# Reading an antibody interface with a GIY-YIG domain protein

The target is a GIY-YIG catalytic domain-containing protein from Bacillota: MDRKKELKEQYKQMKSEMGIFAVRTKDGTKYFLETTQNLKGKINSTRFQLQHGSHPNKAMQNEWNQRGENNFVIEILEKLEYDKDDETKTDYSEELSIMKMLWEEKLNKN

The starting binder is an antibody Fv: VH: QVQLVQSGAEVKKPGASVKVSCKAFGYKFTLFVIHWVRQAPGQGLEWVGWIYPLSGDTNYAQKFQGRVTMTRDTSISTAYMELSRLRSDDTAVYYCARLQFKNSPNAIWGQGTMVTVSS VL: DIQMTQSPSSVSASVGDRVTIACRASESISNYLNWYQQRPGKAPQLLIYAASNLASGVPSRFSGSGSGTDFTLTINSLQPEDFATYYCQQNLGSTYTFGGGTKLEIK

Co-folded model of the target and the binder:
């Protein structure tokens, strides 16, 4: 048994999924995009903040308050895979920012 | 080592097309935009457009709309730029580049490909 | 498209001089302004990003300043290797544009 391989697999399992998610109205008229290196954590904190009126994005919070939670969907749009060829890489902010720009352009055209 | 390596020089006649390749090394090819920039002899840098290799989405400078096509082959980490209906003022060195996005501190340029258009 | 106007188009200077190059955007680009150096026969190389930050390996005699529409590249104590053409370039949105260039020649 290769102990280095076992440790790498355990470390990979501890890595959070990363990518881009949307906070959007069910009728699709309003949406807000966020990127993160921790999808589950950020979605959970976003929902908590919106429910308690404490989300730092005022525009998002105002729409949530006006429309009500039942008229919103929080959904993952795309996941970003970790670089398999460089397991020491921990900062993916540029890749995520590019992903966000492309999603913003796609959604604005539609 | 991060680098972009381009195909060799091309000589073309007016009316023809040219396709320049750009192979990426040392980074995740699909996740960063590849720009194309040209430079006519004795002239400045002129942005042609970009391709996002993951999706294949492109954005072209207005001047080149309808004449330029950017594609990629993700299996060999290679981007392509094809310019059609060539004319003499398309004579230039064509660079591919991974340019800064927002406040990114990095820019990587290919070595350039000379395209000469003459009768 | 955002137009970038660069001045002067050329400058002649001596080793040790201070050189200042200006770049103006047709509309506000915040600090999304980069400076490139291109030596004859070579691809451009990044000098300054985000208006004022030195790229890796760039000597401290280079500096950038400005925001909005007006930007400046300054070379303090010009060296022989600084003879090149300098370009500003905006990256505010999904289209990029370059200034017309400033050719720096030695006297």
């Amino acid at each position: 048994m290769d102990r280095k391989k076992e440790l790498k697999e355990q470390y990979k399992q501890m890595k959070s999924e990363m990518g881009i998610f949307a906070v959007r109205t069910k009728d699709g008229t309003k949406y807000f995009l966020e990127t993160t290196q921790n999808l589950k954590g950020k979605i959970n904190s976003t929902r908590f903040q919106l429910q308690h009126g404490s989300h730092p994005n005022k525009a998002m919070q105002n729409e949530w308050n006006q429309r009500g939670e039942n008229n919103f969907v929080i959904e993952i749009l795309e996941k970003l895979e970790y670089d398999k060829d460089d397991e020491t890489k921990t900062d993916y902010s540029e890749e995520l920012s590019i992903m966000k720009m492309l999603w913003e352009e796609k959604l604005n055209k539609n | 080592q991060v680098q972009l390596v381009q195909s060799g020089a091309e000589v073309k006649k007016p009316g023809a097309s040219v396709k320049v390749s750009c192979k990426a090394f040392g980074y995740k090819f699909t996740l960063f935009v590849i720009h194309w920039v040209r430079q006519a002899p004795g002239q400045g840098l002129e942005w042609v457009g970009w391709i996002y290799p993951l999706s294949g989405d492109t954005n072209y400078a207005q001047k080149f709309q309808g004449r330029v096509t950017m594609t990629r082959d993700t299996s060999i980490s290679t981007a392509y730029m094809e310019l059609s209906r060539l004319r003499s003022d398309d004579t230039a060195v064509y660079y591919c580049a991974r340019l800064q996005f927002k406040n990114s501190p990095n820019a990587i340029w290919g070595q350039g490909t000379m395209v000469t258009v003459s009768s | 498209d955002i137009q970038m106007t660069q001045s002067p188009s050329s400058v002649s200077a001596s080793v040790g001089d201070r050189v200042t190059i200006a770049c103006r955007a047709s509309e506000s680009i915040s600090n999304y302004l980069n400076w490139y150096q291109q030596r004859p026969g070579k691809a451009p190389q990044l000098l300054i990003y985000a208006a004022s930050n030195l790229a890796s390996g760039v000597p401290s005699r280079f500096s950038g300043s400005g925001s909005g529409t007006d930007f400046t590249l300054t070379i303090n104590s010009l060296q022989p290797e600084d003879f090149a053409t300098y370009y500003c370039q905006q990256n505010l949105g999904s289209t990029y544009t370059f200034g017309g260039g400033t050719k720096l020649e030695i006297k």

Binder residues carry the prefix HC (heavy chain) or LC (light chain), and residues without a prefix belong to the target. Numbering is sequential along each chain and follows no antibody scheme. Every structure and binding effect described here is a computational prediction, not a measurement.

The site has two parts. A helical stretch presents hydrophobic residues, including I98, M101 and L102, with acidic E94 and E95 at one end and E105 at the other. Beside it, a strand runs through L80 into a loop bearing the acidic E81 and D83.

In the starting design, HC W50, HC Y52 and HC F101 cover the hydrophobic part of the helix. HC F32, HC R98 and HC S104 gather around E94, while LC S94 hydrogen-bonds to E105. HC L31 and HC K28 reach toward the strand and loop. Each candidate is compared with its parent, the best design up to that point.

## CDR-H2 on the helix face

The first candidate, HC Y52->L, is inferior by the score to the starting design, which remains the parent. The tyrosine in CDR-H2 lies against I98 and L102. Leucine is also hydrophobic, but it is shorter and lacks both the flat ring and the hydroxyl, so it may fit this surface less well. That is only an inference, because the modelled pose with leucine is too uncertain to interpret.

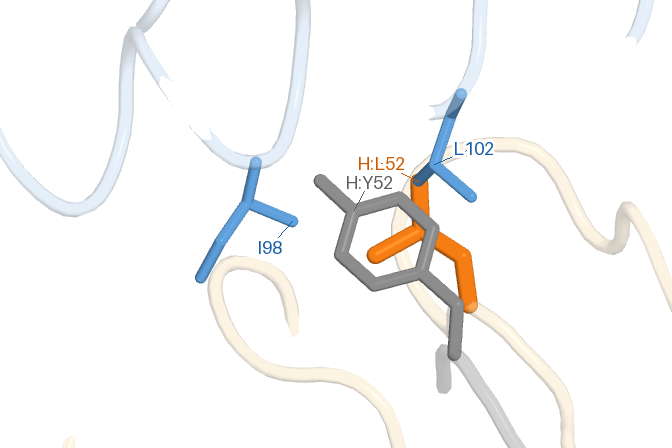
HC Y52->L, with the old side chain in gray, the new one in orange, and target residues I98 and L102 in blue. The close-ups each come from a single predicted structure, whose polar contacts are dashed; the text counts only contacts that most of the models share.

## CDR-H1 between the loop and the helix

With HC L31->N, the design is expected to be a much stronger binder, and it becomes the parent. Leucine sits between L80 on the strand and E95 on the helix. Asparagine keeps both contacts and adds a hydrogen bond to the backbone of E81. Elsewhere, HC K28 gains a salt bridge to E81 and HC L54 meets E78, while HC W50 loses contact with M101.

The two side chains are similar in size, so the likely advantage is chemical. An amide can satisfy an exposed backbone group, which a hydrocarbon can only cover.

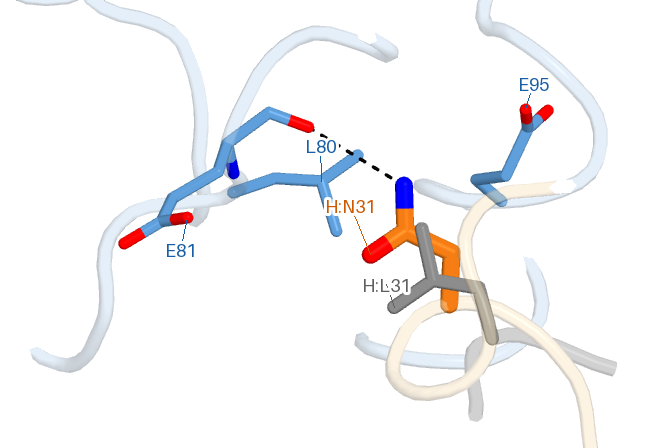
HC L31->N beside target residues L80, E81 and E95.

HC K28->Y gives a candidate that is inferior by the score, so the lysine stays. In the parent, it forms a salt bridge with E81 and rests against D83. Tyrosine hydrogen-bonds to E81 and touches both D83 and K84. Although the ring reaches more of the loop, it gives up a positive charge beside acidic residues, which plausibly costs more than the added contact returns.

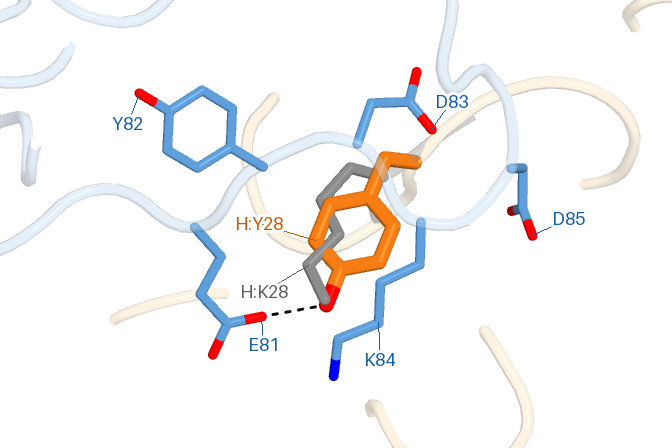
HC K28->Y next to the target segment from E81 to D85.

The mutation HC V33->L is superior by the score and joins HC N31 in the parent. Valine only grazes I98, whereas leucine, one carbon longer, settles against it. Around it, HC W50 regains M101, HC D57 meets L102 and HC S104 packs against E94, although HC L54 loses E78. The extra reach probably fills a gap over the hydrophobic face of the helix, shielding more of it from water.

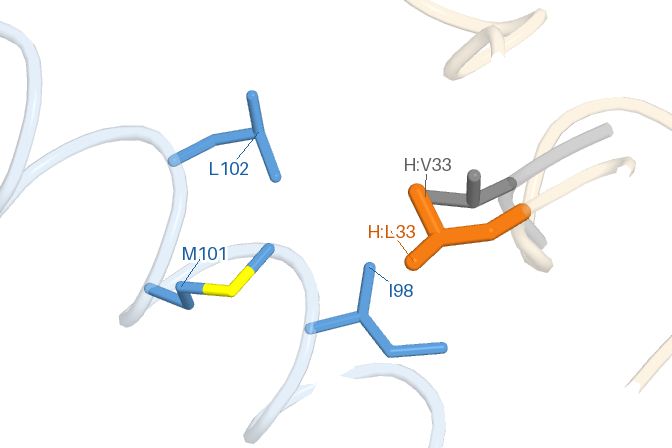
HC V33->L with target residues I98, M101 and L102.

## CDR-H2 at the strand

HC L54->R is expected to make a stronger binder and is carried forward, so the parent now holds HC N31, HC L33 and HC R54. Leucine makes only glancing contact with E78 and M99. Arginine forms salt bridges with E78 and E81, hydrogen-bonds to the backbone of K79 and lies against M99. The contact between HC K28 and D83 is lost.

Arginine seems suited to this mixed surface. Its long stem offers nonpolar contact, and its broad, positively charged guanidinium group can donate hydrogen bonds in several directions.

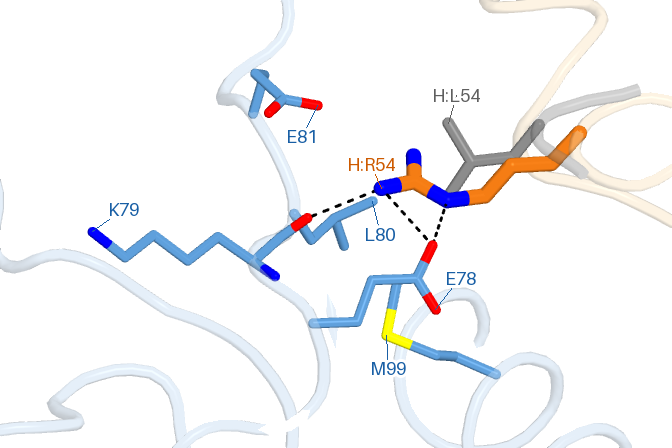
HC L54->R with target residues E78, K79, L80, E81 and M99.

At the same position, HC R54->Y is far inferior by the score, and the parent keeps arginine. Tyrosine still hydrogen-bonds to the K79 backbone, and it both touches and hydrogen-bonds to E78. However, the salt bridges and the M99 contact are gone. Neutral hydrogen bonds appear to be a poor substitute for charge pairing here, and the rigid ring may also be harder to accommodate.

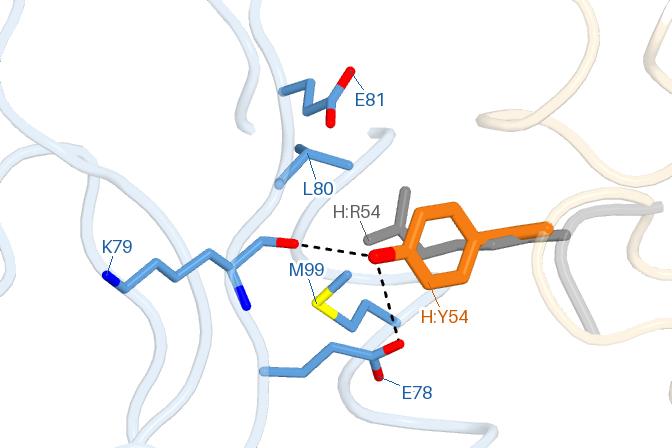
HC R54->Y near target residues E78 to E81 and M99.

## The CDR3 loops along the helix

The candidate carrying HC F101->R is expected to be a weaker binder and is set aside. In CDR-H3, phenylalanine covers S97, I98 and M101. Arginine touches the same residues and adds a hydrogen bond from its own backbone to E94. HC K102 also gains contact with S97, and LC S94 packs against M101 and E105.

The losses lie in CDR-H2, where HC R54 lets go of E81 and M99, and HC D57 leaves L102. Those changes, together with the cost of putting a charge on a largely nonpolar patch, may outweigh the gains. A mutation has to be read across the whole interface.

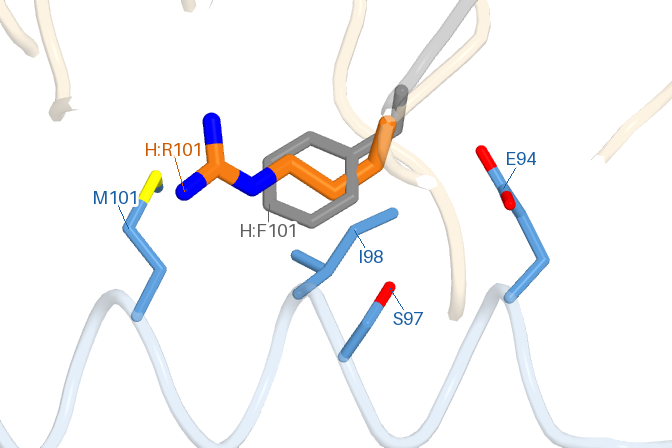
HC F101->R with target residues E94, S97, I98 and M101.

In CDR-L3, LC S94->T leaves the score essentially level, and the parent is unchanged. Serine hydrogen-bonds to E105. Threonine, with its extra methyl group, instead rests against M101 and E105. Exchanging a polar contact for a little packing appears to be an even trade at this end of the helix.

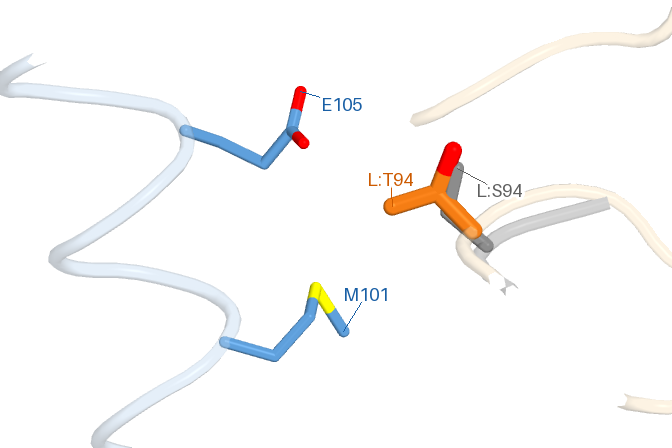
LC S94->T beside target residues M101 and E105.

## CDR-H2 and CDR-H3 across the site

HC R54->K is inferior by the score and is not kept. Lysine preserves the salt bridge to E78 and the contact with M99, but it lacks arginine's links to E81 and the K79 backbone. Positive charge alone therefore seems insufficient. The compact amino group probably cannot span the partners that a guanidinium group reaches together.

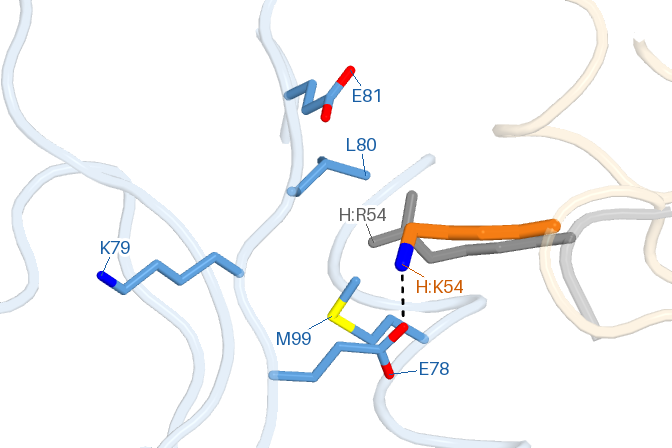
HC R54->K with target residues E78 to E81 and M99.

For HC Q100->P, the score is about the same as the parent's, so glutamine stays. Neither side chain makes a lasting contact with the target. With proline, HC R98 forms a salt bridge to E94 and HC N106 hydrogen-bonds to it, perhaps because the constrained backbone shifts CDR-H3. These added contacts bring no clear predicted benefit, and they do not themselves explain why.

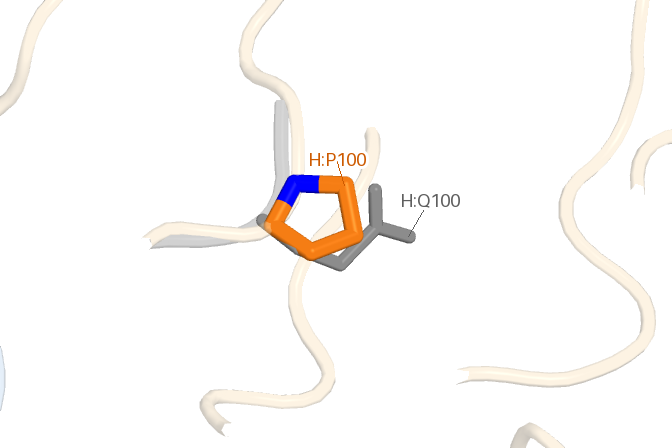
HC Q100->P, with no target residue near enough to be drawn.

A weaker binder is expected from HC F101->V, and the parent retains phenylalanine. Valine still touches S97 and I98 but falls short of M101. LC S94 picks up contact with M101 and HC R98 pairs with E94, yet HC R54 again loses E81 and M99, and HC D57 loses L102.

Arginine at this position offers length, and valine offers hydrophobicity. That neither matches phenylalanine suggests a need for a broad nonpolar side chain, which may also help keep CDR-H2 seated.

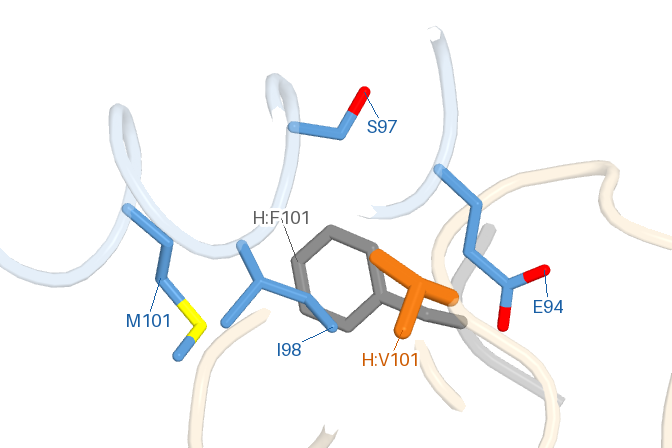
HC F101->V with target residues E94, S97, I98 and M101.

HC R54->V is expected to be a much weaker binder and is dropped. Valine has no persistent contact with the target, so arginine's links to E78, K79, E81 and M99 all disappear. HC K28 gains contact with D83 and HC N31 with L80, without making up the difference. A short, nonpolar side chain presumably has neither the reach nor the chemistry for this acidic patch.

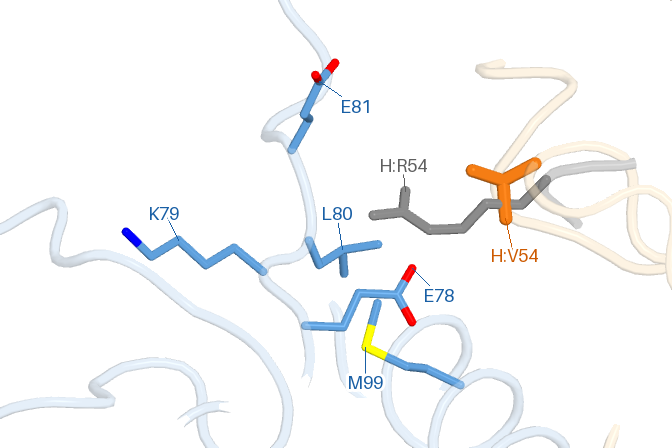
HC R54->V opposite target residues E78 to E81 and M99.

By the score, HC R54->T is inferior, and arginine again remains. Threonine merely brushes E78 and reproduces none of arginine's polar bonds. Meanwhile, HC K28 forms a salt bridge with E81 and touches D83. The penalty is smaller than with the similarly shaped valine, possibly because a hydroxyl is better tolerated in polar surroundings, or because HC K28 takes over the pairing with E81.

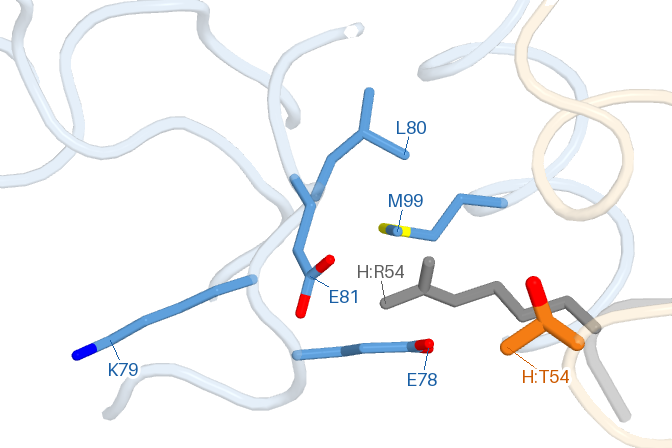
HC R54->T with target residues E78, K79, L80, E81 and M99.

## CDR-H2 around target residue L102

The candidate with HC Y52->F is inferior by the score, so tyrosine is retained. Phenylalanine lies against I98 and L102 just as tyrosine does, and these direct contacts do not explain the result. The differences are elsewhere: HC R54 loses its links to the K79 backbone, E81 and M99, while HC R98 gains a salt bridge to E94. The hydroxyl may help organize CDR-H2 so that the nearby arginine is well placed, although it shows no hydrogen bond to the target.

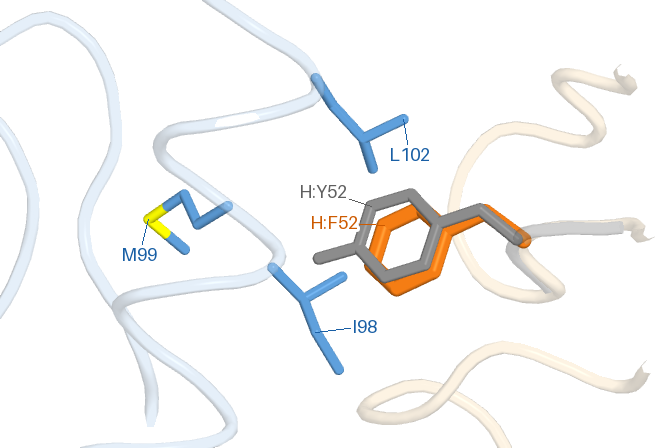
HC Y52->F with target residues I98, M99 and L102.

HC Y52->K is expected to give a far weaker binder and is not adopted. Where tyrosine covers I98 and L102, the lysine variant cannot be placed reliably, so its contacts are unknown. A reasonable inference is that losing the ring and bringing a charge onto hydrophobic residues are both costly. Even on a site rich in acids, the value of a positive charge depends on its immediate neighbors.

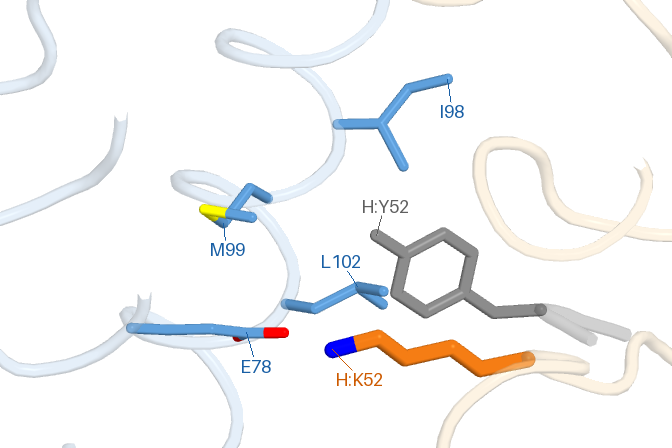
HC Y52->K with target residues E78, I98, M99 and L102.

HC D57->E is comparable to the parent by the score, and aspartate stays. Both side chains rest against L102. The charge and the contact are preserved, and the position apparently has room for an extra methylene group without profiting from it.

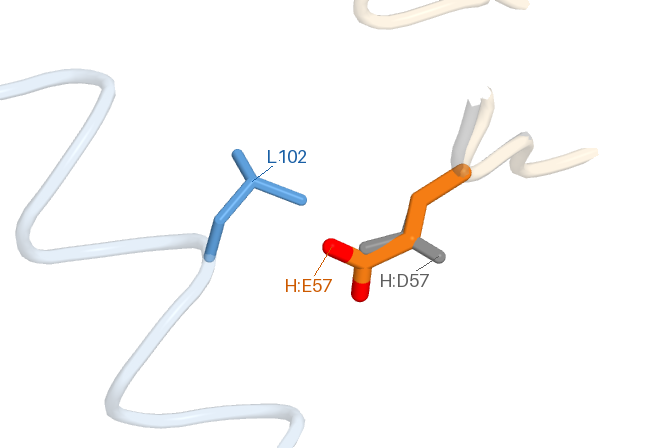
HC D57->E beside target residue L102.

## The interface as a whole

The best design of the series combines HC L31->N, HC V33->L and HC L54->R. It is expected to be a much stronger binder than the starting design, and its interface is modelled with confidence.

Its sequence is: VH: QVQLVQSGAEVKKPGASVKVSCKAFGYKFTNFLIHWVRQAPGQGLEWVGWIYPRSGDTNYAQKFQGRVTMTRDTSISTAYMELSRLRSDDTAVYYCARLQFKNSPNAIWGQGTMVTVSS VL: DIQMTQSPSSVSASVGDRVTIACRASESISNYLNWYQQRPGKAPQLLIYAASNLASGVPSRFSGSGSGTDFTLTINSLQPEDFATYYCQQNLGSTYTFGGGTKLEIK

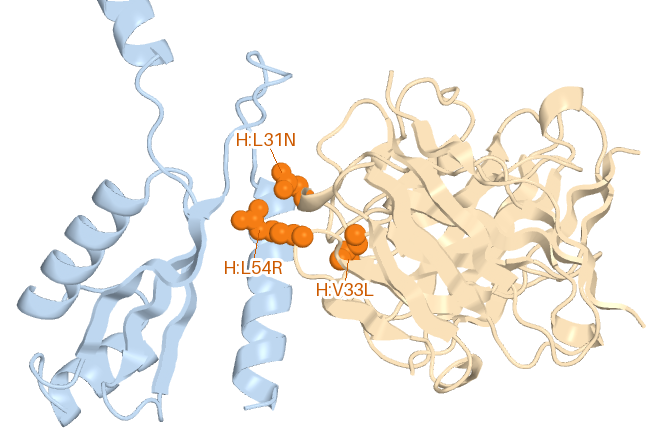
The whole final complex, with the target in pale blue, the binder in pale orange, and the side chains that differ from the start as orange spheres.

On the helix, the predictions favor broad hydrophobic coverage of I98, M101 and L102. Leucine at HC 33, tyrosine at HC 52 and phenylalanine at HC 101 are each preferred to the alternatives tried. HC F32 and HC W50 also lie on this helix, and HC S104 hydrogen-bonds to E94, but no candidate tests their contribution.

Along the strand and loop, the predictions favor polar side chains with suitable reach. These are asparagine at HC 31, lysine at HC 28 and arginine at HC 54, which ties together E78, K79, E81 and M99. The reasons for the first two are less secure: in the final model, HC N31 keeps only its E95 contact and HC K28 has no steady partner.

Conservative mutations at HC 57 and LC 94, and proline at HC 100, make little predicted difference. The changes to avoid, by these predictions, are positive charges or smaller aliphatic side chains at HC 52 and HC 101, removal of the HC Y52 hydroxyl, and replacement of HC R54, even with lysine.